# Designing a Minibinder for a CheW-like Domain, One Swap at a Time

The target is the CheW-like domain-containing protein from Candidatus Dojkabacteria bacterium.

Target sequence: MEFKKISKNSIQIKPTNSLKVMLEVDSNGYYSLKVVEGDDISSLDRPGEYGIKGLHFVLLEDKSEDFQGKPNVASVSDTLYLNIVILGKNFELSKEAIDKMPDANIVVAPLVNDSKLKGILRKIGPEFIVFVEDFAGFTPDDKTKSGVQSDYPLAAEDSKINITEKDLSEDEDSSTTSYLLK

Starting binder, 64 residues: MEIEGITLYISVYNDNLYVEAEDDDFKVYMIIDPNGDYRAFYEKGNDKDRHEFVEKVLEILKKL

Folding the sequences together gives this model.
């Protein structure tokens, strides 16, 4: 599965060479997703659970003071092995949101040095974290990366990150591997 | 109807399947298009195991 930053407000996930998931985040942290296969485009912009092109989606609106009917937390799962949770501006997930999401192998998160994000990452316990630089309104300063690396040493930094089922450990006690998506 | 411990109600409207499925732990309402893509709404069992329930319902529907 290939991860790519398209802009400060947009990421792309490619489960296969022919299928892509485009996630856009607005200034308030709400998501719009598109599932693209050739000319076939499915838009997901409301909370709910969906099966599109063999992918499973859980879209939630969490901790909204005024319910907008728009998702601010998302998961994308294939039918086999990879469960991805995508965190944006509203990364301080409620217990209810965590309980509704699949157990994530991979967390995509903004690059922020924040104890509340680290708390959520520990609670989810993914095998992989993809930190996205300058994403979802989180512009890094000169201390952001070093602060994150103090708890999550970066194994690689690239404009594209690939994670496959072959990279998944069968050892339940495996450590977390972190990447920086530039 | 009841299949494999799941109570099903199925209707067709505008080429979509409208499925209500329930067992002891879950109740889900699904809209399934002609391509097999779906949206699910849960009335009961809104936890991380609900996806497995949906997959079971989909497998049953393929046999019909």
């Amino acid at each position: 599965m290939e991860f790519k930053k398209i802009s400060k407000n947009s990421i792309q996930i490619k489960p296969t060479n022919s299928l892509k998931v485009m996630l856009e985040v607005d200034s308030n942290g709400y998501y719009s997703l598109k599932v693209v296969e050739g000319d076939d485009i499915s838009s997901l912009d409301r909370p709910g659970e969906y099966g599109i092109k063999g992918l499973h989606f859980v879209l939630l609106e969490d901790k909204s003071e005024d319910f907008q009917g728009k998702p601010n937390v998302a998961s994308v799962s294939d039918t086999l092995y990879l469960n991805i949770v995508i965190l944006g501006k509203n990364f301080e997930l409620s217990k209810e949101a965590i309980d509704k999401m699949p157990d994530a192998n991979i967390v995509v998160a903004p690059l922020v040095n924040d104890s509340k994000l680290k708390g959520i990452l520990r609670k989810i316990g993914p095998e992989f974290i993809v930190f996205v630089e300058d994403f979802a309104g989180f512009t890094p300063d000169d201390k952001t990366k070093s602060g994150v690396q103090s708890d999550y040493p970066l194994a690689a930094e690239d404009s594209k990150i690939n994670i496959t089922e072959k990279d998944l450990s069968e050892d339940e006690d495996s450590s977390t591997t972190s990447y920086l998506l530039k | 109807m009841e299949i494999e411990g799941i109570t099903l109600y199925i209707s067709v409207y505008n080429d979509n399947l409208y499925v209500e499925a329930e067992d002891d732990d879950f109740k889900v309402y699904m809209i399934i298009d002609p391509n097999g893509d779906y949206r699910a709404f849960y009335e009961k069992g809104n936890d991380k195991d609900r996806h497995e329930f949906v997959e079971k319902v989909l497998e049953i529907l393929k046999k019909l």

Every structure and binding effect below was computed, not measured; the effects are plausible, but they remain predictions.

## 1. R39I/N46Q

The first variant replaced R39, on the binder's strand 5, with isoleucine, and N46, in the loop that follows, with glutamine. In silico it performed on a par with the starting design, which therefore stayed the working design.

Binder R39 had packed against target Y50, hydrogen-bonded to it, and used its side chain to reach the backbone of target P47. It also sat near target R46, a like charge. I39 kept only the packing on Y50. N46 had rested on target K100, while Q46 held no lasting contact. Losing R39's hydrogen bonds may have been offset by removing the clash of charges, since isoleucine is neutral.

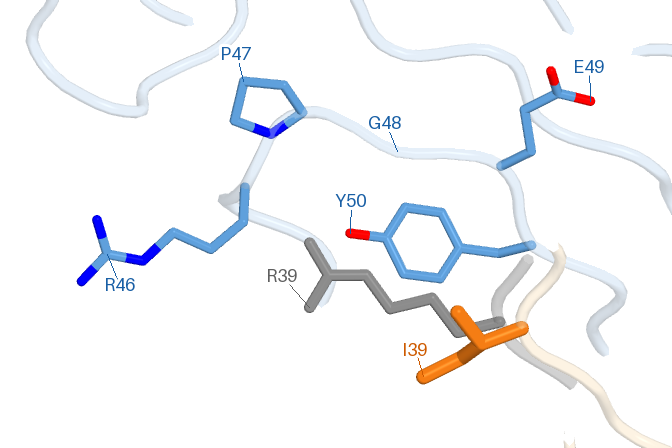
Close-up of R39I near target residues R46, P47, G48, E49 and Y50, with the old side chain in gray, the new one in orange and the target in blue. Each close-up shows one of several predicted models, with close polar atoms joined by dashes; a bond that most other predictions lack is treated as absent in the text.

## 2. Y38V/R39I

Here two neighbors on strand 5 changed together: Y38 to valine and R39 to isoleucine. The variant underperformed the working design by a wide margin in silico, and neither swap was kept.

In the working design, binder Y38 packed on target Y50 and G51, and its backbone paired with that of G51. With both swaps in place, the model no longer settled on a trustworthy placement, so there are no new contacts to compare. I39 had held level in the previous variant, which shifts suspicion toward V38. Valine is smaller than tyrosine and has no aromatic ring, a likely handicap beside Y50.

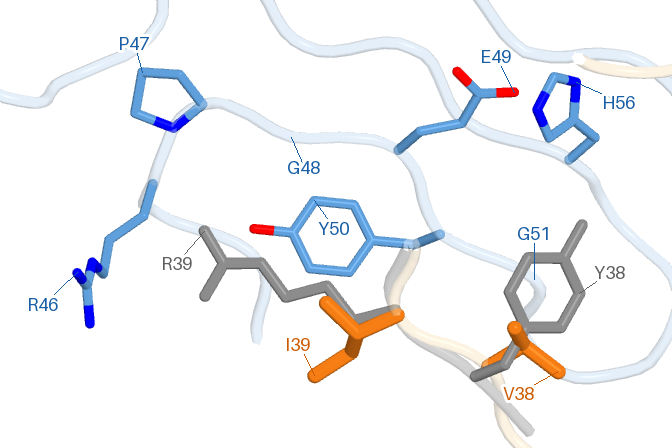
Close-up of Y38V and R39I, laid onto the earlier design's pose, with target residues R46, P47, G48, E49, Y50, G51 and H56.

## 3. Y38F/D47E

This variant exchanged Y38 for phenylalanine and D47, in the loop after strand 5, for glutamate. It fell far short of the working design in silico, which went forward unchanged.

Phenylalanine keeps tyrosine's ring but drops its hydroxyl. D47 had only grazed target D99 and K100, and glutamate carries the same negative charge on a longer side chain. The binding pose was again unreliable, so the contacts cannot say which swap did the harm.

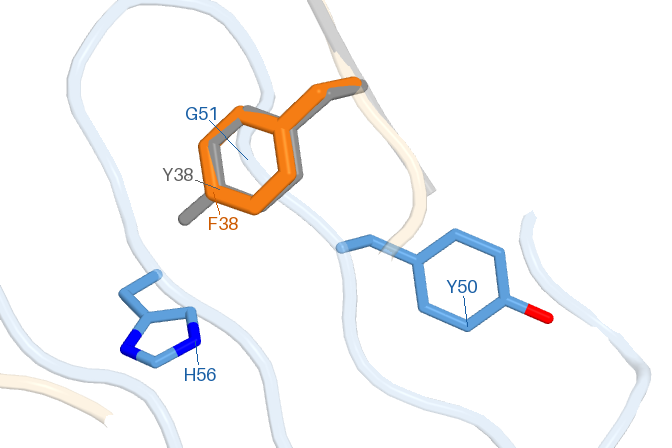
Close-up of Y38F with target residues Y50, G51 and H56.

## 4. R39Q/E55L

R39 became glutamine, and E55, on helix 1, became leucine. The pair outperformed the working design in silico, and both swaps were carried forward.

Q39 still packed on target Y50 but gave up arginine's hydrogen bonds. L55, like E55 before it, had no lasting target contact. Elsewhere, binder Y38 gained a hydrogen bond to target H56. Glutamine removed the like charge near target R46, but so had I39, which only drew level. The contacts therefore leave the gain largely unexplained, and it belongs to the pair.

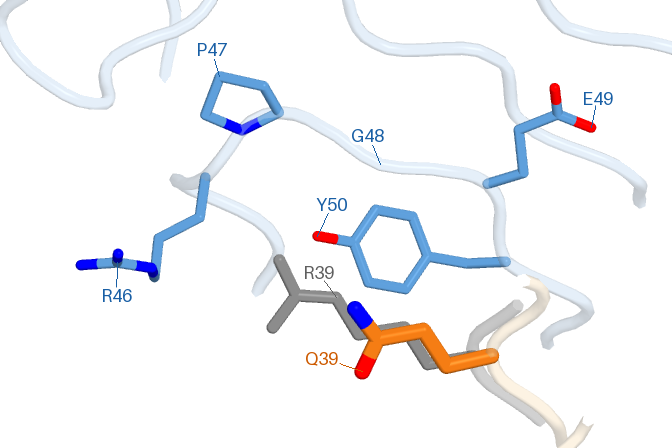
Close-up of R39Q with target residues R46, P47, G48, E49 and Y50.

## 5. Y38I/A40N/R50S

Three swaps came together: Y38 to isoleucine and A40 to asparagine, both on strand 5, and R50 to serine on helix 1. In silico the result was far worse than the working design, and all three were dropped.

Y38 had been packing on target Y50, G51 and H56, with its hydrogen bond to H56 and its backbone pairing to G51. A40 paired backbone to backbone with target E49. R50 formed a salt bridge with E49, packed on E49 and K100, and reached the backbone of K100. No dependable pose survived. Serine has no charge with which to answer E49, which may have contributed, but the three effects cannot be separated.

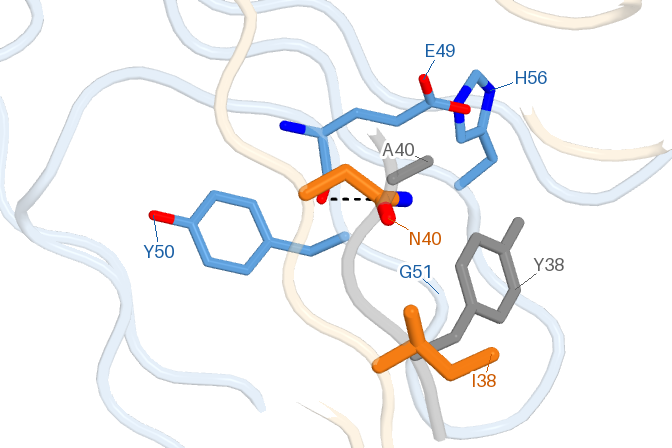
Close-up of Y38I and A40N with target residues E49, Y50, G51 and H56.

## 6. Q39I/K48M

Q39 was changed to isoleucine and K48, in the loop before helix 1, to methionine. This variant underperformed in silico, though less drastically than the previous one, and the working design stood.

I39 packed on target Y50 just as Q39 had. K48 had paired its backbone with target D99, packed on D99 and formed a salt bridge with D103. M48 kept the backbone pairing and packed on D103, but being uncharged it could not form the salt bridge, a probable part of the cost. Binder R50 also lost its packing on E49, while H51 gained packing on target P102.

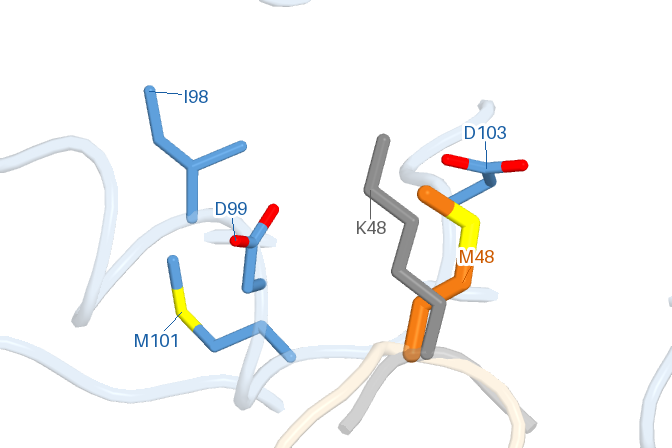
Close-up of K48M with target residues I98, D99, M101 and D103.

## 7. Y38L/Q39N/A40I

Three consecutive residues on strand 5 were replaced: Y38 by leucine, Q39 by asparagine and A40 by isoleucine. The variant trailed the working design by a large margin in silico, and none of the swaps was retained.

The residues replaced had contributed Y38's packing and hydrogen bonds, Q39's packing on target Y50 and A40's backbone pairing with E49. The model offered no reliable arrangement in their place. Leucine is greasy but neither aromatic nor able to hydrogen-bond through its side chain, so it is probably a poor stand-in for Y38. How much the other two swaps mattered is unknown.

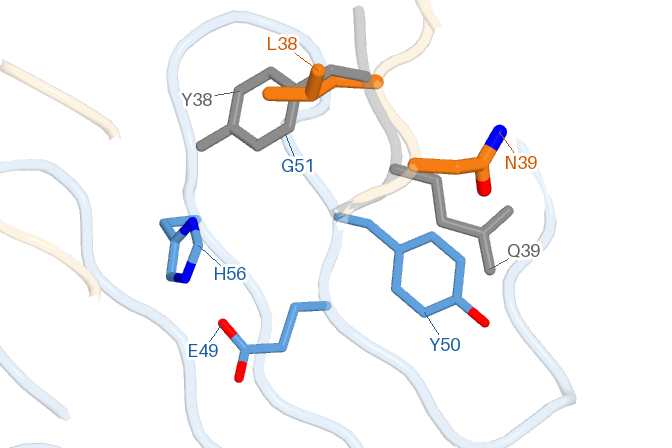
Close-up of Y38L and Q39N, laid onto the earlier design's pose, with target residues E49, Y50, G51 and H56.

## 8. D37N/Y42F

Two more strand 5 positions changed, D37 to asparagine and Y42 to phenylalanine. Together they outperformed the working design in silico and became part of it.

N37 did what D37 had done: it packed on target I52 and its side chain hydrogen-bonded to the backbone of K53. F42 packed on target E49, as Y42 had. Meanwhile R50 lost its packing on E49, and H51 lost a hydrogen bond to H56. Nothing in these contacts accounts for the improvement, and neither swap can claim it alone.

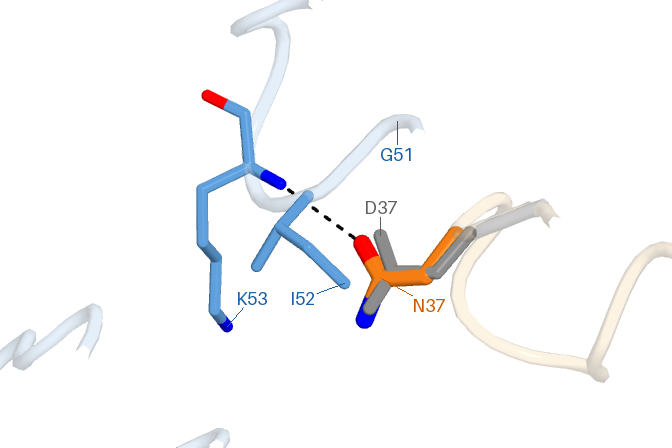
Close-up of D37N with target residues G51, I52 and K53.

## 9. Y38F/E52Y

Phenylalanine was placed at position 38 again, this time with E52, on helix 1, changed to tyrosine. In silico the variant lagged far behind the working design, which was left as it was.

This time the pose held. F38 still packed on target Y50, G51 and H56 and kept its backbone pairing with G51, but without a hydroxyl it could not hydrogen-bond to H56. E52 had packed on target L80, whereas Y52 found no lasting contact. R50 lost its salt bridge with E49. New packing by A40 on E49, K48 on D99 and H51 on P102 did not make up the deficit. The missing hydroxyl is a reasonable suspect, not a proven cause.

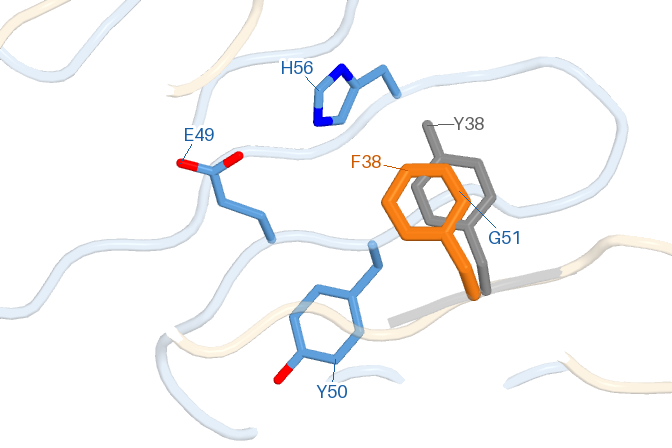
Close-up of Y38F with target residues E49, Y50, G51 and H56.

## 10. A40G/F42M/E52D

A40 became glycine and F42 methionine on strand 5, while E52 on helix 1 became aspartate. The trio greatly underperformed the working design in silico, and all three were discarded.

Before the change, A40 paired its backbone with target E49, F42 packed on E49, and E52 packed on L80. Afterward the binder had no credible placement. Glycine makes a chain more flexible, which may have unsettled the strand, but the other swaps could be equally responsible.

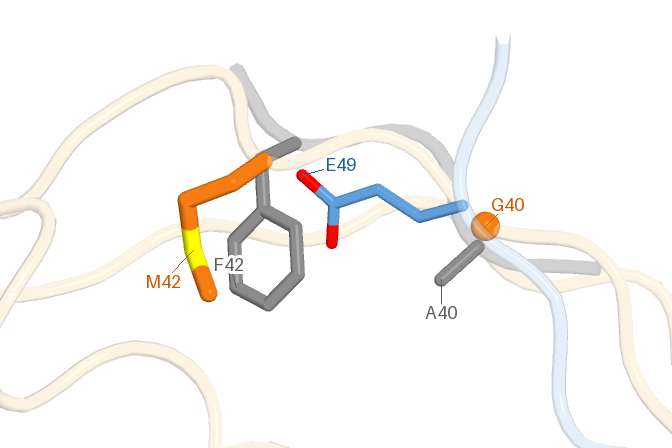
Close-up of A40G and F42M with target residue E49.

## 11. D47A

A single swap turned D47, in the loop, into alanine. It outperformed the working design in silico and was carried forward.

D47 had packed on target K100. A47 kept that contact and added packing on M101. Because nothing else changed, the predicted gain belongs to this swap. A small, nonpolar side chain probably suits the methionine better than a charged one.

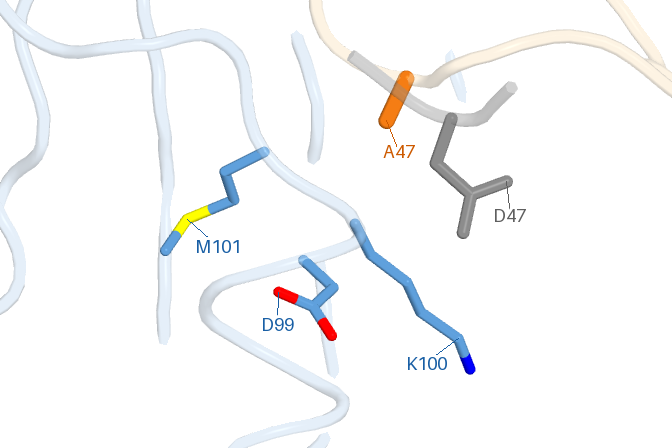
Close-up of D47A with target residues D99, K100 and M101.

## 12. Y38F/A47K

Y38 was once more changed to phenylalanine, now alongside A47 to lysine. The outcome in silico was far below the working design, so Y38 and A47 both remained.

The pose was lost, and with it any view of new contacts. Y38 had supplied its usual packing and hydrogen bonds, and A47 its packing on target K100 and M101. Lysine at 47 would bring a positive charge toward the positive K100, a plausible source of trouble alongside the loss of tyrosine's hydroxyl.

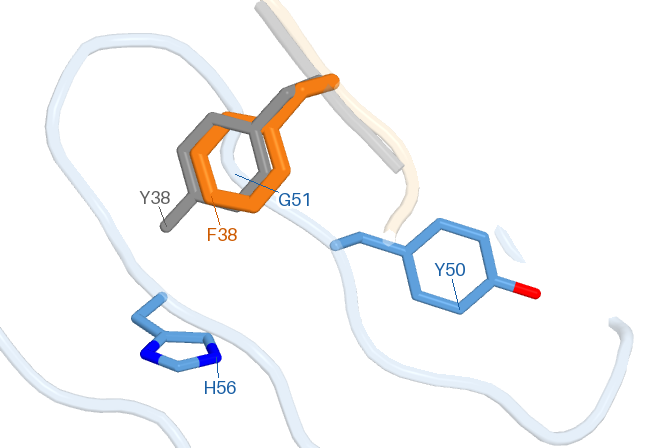
Close-up of Y38F with target residues Y50, G51 and H56.

## 13. K48V/L55K

K48, in the loop, became valine, and L55, on helix 1, became lysine. Measured against the working design, the pair performed far worse in silico and was not kept.

V48 packed on target D103, as K48 had, but without a positive charge to offer that acidic residue. L55 had come to pack on target T79, and K55 scarcely reached it. Either change could have hurt, and the modest shift in contacts does not fully explain so large a drop.

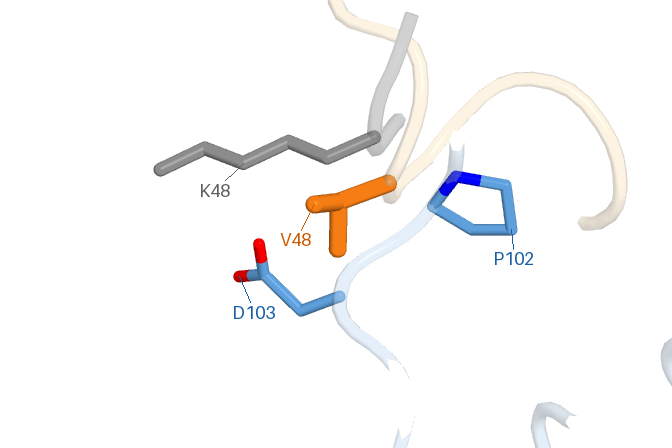
Close-up of K48V with target residues P102 and D103.

## 14. H51Q

H51, on helix 1, was swapped for glutamine on its own. In silico there was little to choose between this variant and the working design, which kept its histidine.

H51 had packed on target H56, S77 and D78. Q51 held on to H56, exchanged the other two for L80, and left L55 without its packing on T79. Both side chains are polar and of middling size, which may be why the exchange came out roughly even.

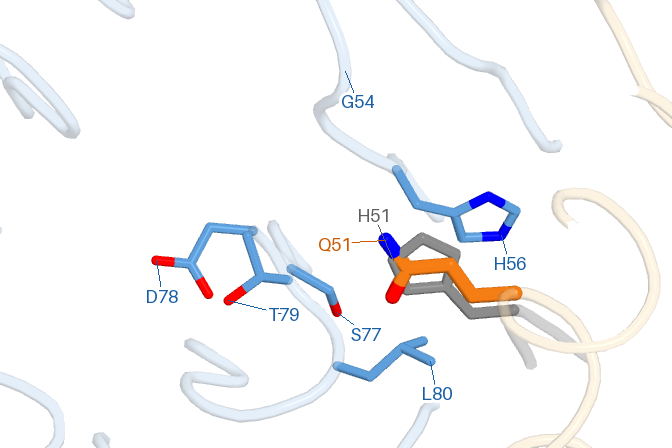
Close-up of H51Q with target residues G54, H56, S77, D78, T79 and L80.

## 15. Y38M/F42I

On strand 5, Y38 was replaced by methionine and F42 by isoleucine. This variant underperformed heavily in silico, leaving the working design in place.

Both swaps removed an aromatic ring, one from the site at target Y50, G51 and H56, the other from the packing on E49. The model gave no pose worth trusting. Methionine also lacks the hydroxyl that Y38 offered H56, but the two losses cannot be weighed separately.

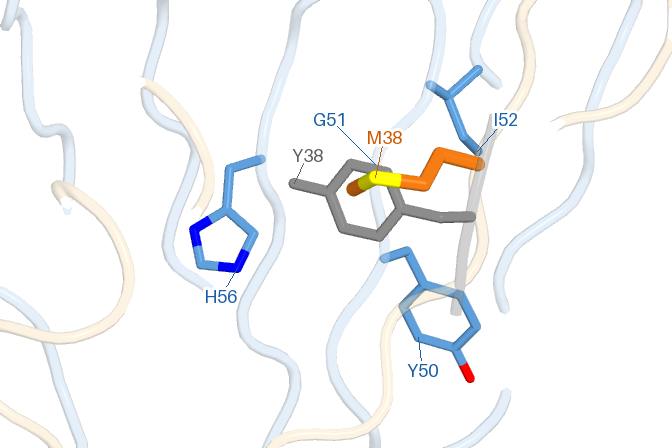
Close-up of Y38M with target residues Y50, G51, I52 and H56.

## 16. I3V/H51F/E52P

I3, on strand 1, became valine, while helix 1 took two swaps, H51 to phenylalanine and E52 to proline. The variant outperformed the working design in silico, and all three swaps were adopted.

F51 kept the packing on target H56, S77 and D78 and extended it to T79 and Y81. P52 packed on Y81, where E52 had held no lasting contact, and L55 gained packing on Y81 as well. Position 3 touched the target neither before nor after. The wider nonpolar surface facing Y81 probably helped, though the credit is shared.

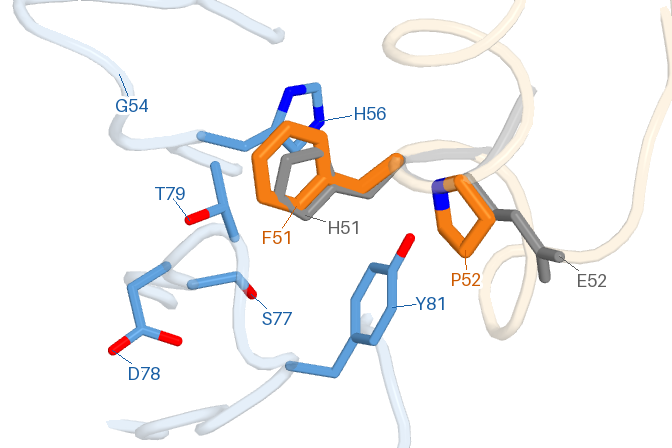
Close-up of H51F and E52P with target residues G54, H56, S77, D78, T79 and Y81.

## 17. F41V/F51L/L55K

F41, on strand 5, was changed to valine, and on helix 1 F51 became leucine and L55 lysine. Far weaker in silico than the working design, the variant was set aside.

L51 packed only on target H56, losing S77, D78, T79 and Y81. K55 hardly met T79 and lost Y81, P52 also let go of Y81, and A47 lost M101. New hydrogen bonds from K48's side chain to the backbones of I98 and M101 did not compensate. F41 had no lasting target contact in either form. Leucine's smaller, nonaromatic side chain probably covers less of this patch, but the three swaps were not tested apart.

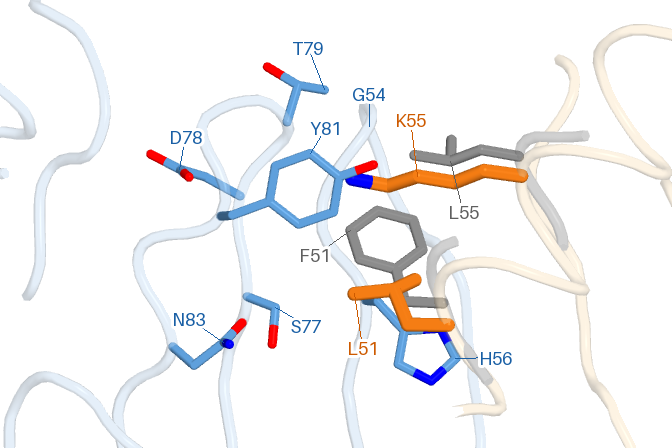
Close-up of F51L and L55K with target residues G54, H56, S77, D78, T79, Y81 and N83.

## The final design

The best design was the one reached with I3V/H51F/E52P, which also carried D37N, R39Q, Y42F, D47A and E55L. It far outperformed the starting design in silico, with a confidently predicted interface.

Final binder: MEVEGITLYISVYNDNLYVEAEDDDFKVYMIIDPNGNYQAFFEKGNAKDRFPFVLKVLEILKKL

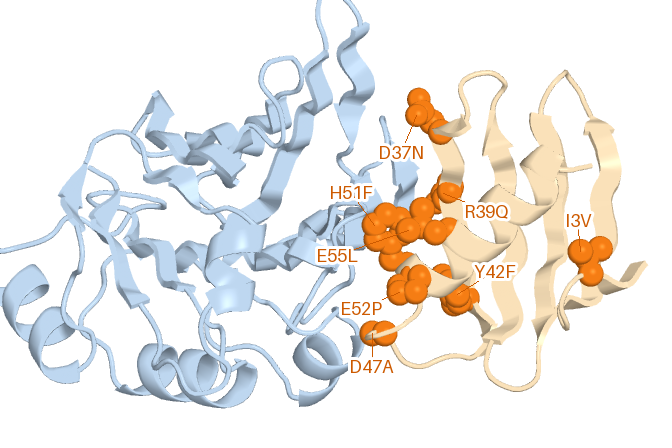
The whole final complex, with the target in pale blue, the binder in pale orange and the side chains that differ from the start shown as orange spheres.

## What this target wants from a binder

The predictions favor a tyrosine at 38, packed on target Y50, G51 and H56 and hydrogen-bonded to H56. Phenylalanine, valine, isoleucine, leucine and methionine all appeared in variants that did far worse, though always with other swaps. Beside it, 39 is more forgiving: glutamine was part of a gain, and isoleucine once drew level.

Alanine is the safe choice at 40, where the backbone pairs with E49; glycine, asparagine and isoleucine appeared only in failing combinations. Asparagine at 37 and phenylalanine at 42 improved the design as a pair.

In the loop, 47 favors a small, nonpolar side chain against K100 and M101, the clearest lesson here because alanine was tested alone. Lysine is the better bet at 48, near D99 and D103, since methionine and valine both accompanied losses. Arginine at 50 offers a positive charge to E49 and is worth keeping.

On the helix, the predictions favor a broad nonpolar surface against H56, T79 and Y81: phenylalanine at 51, proline at 52 and leucine at 55. Lysine at 55 is best avoided, having featured in two large setbacks, though never by itself.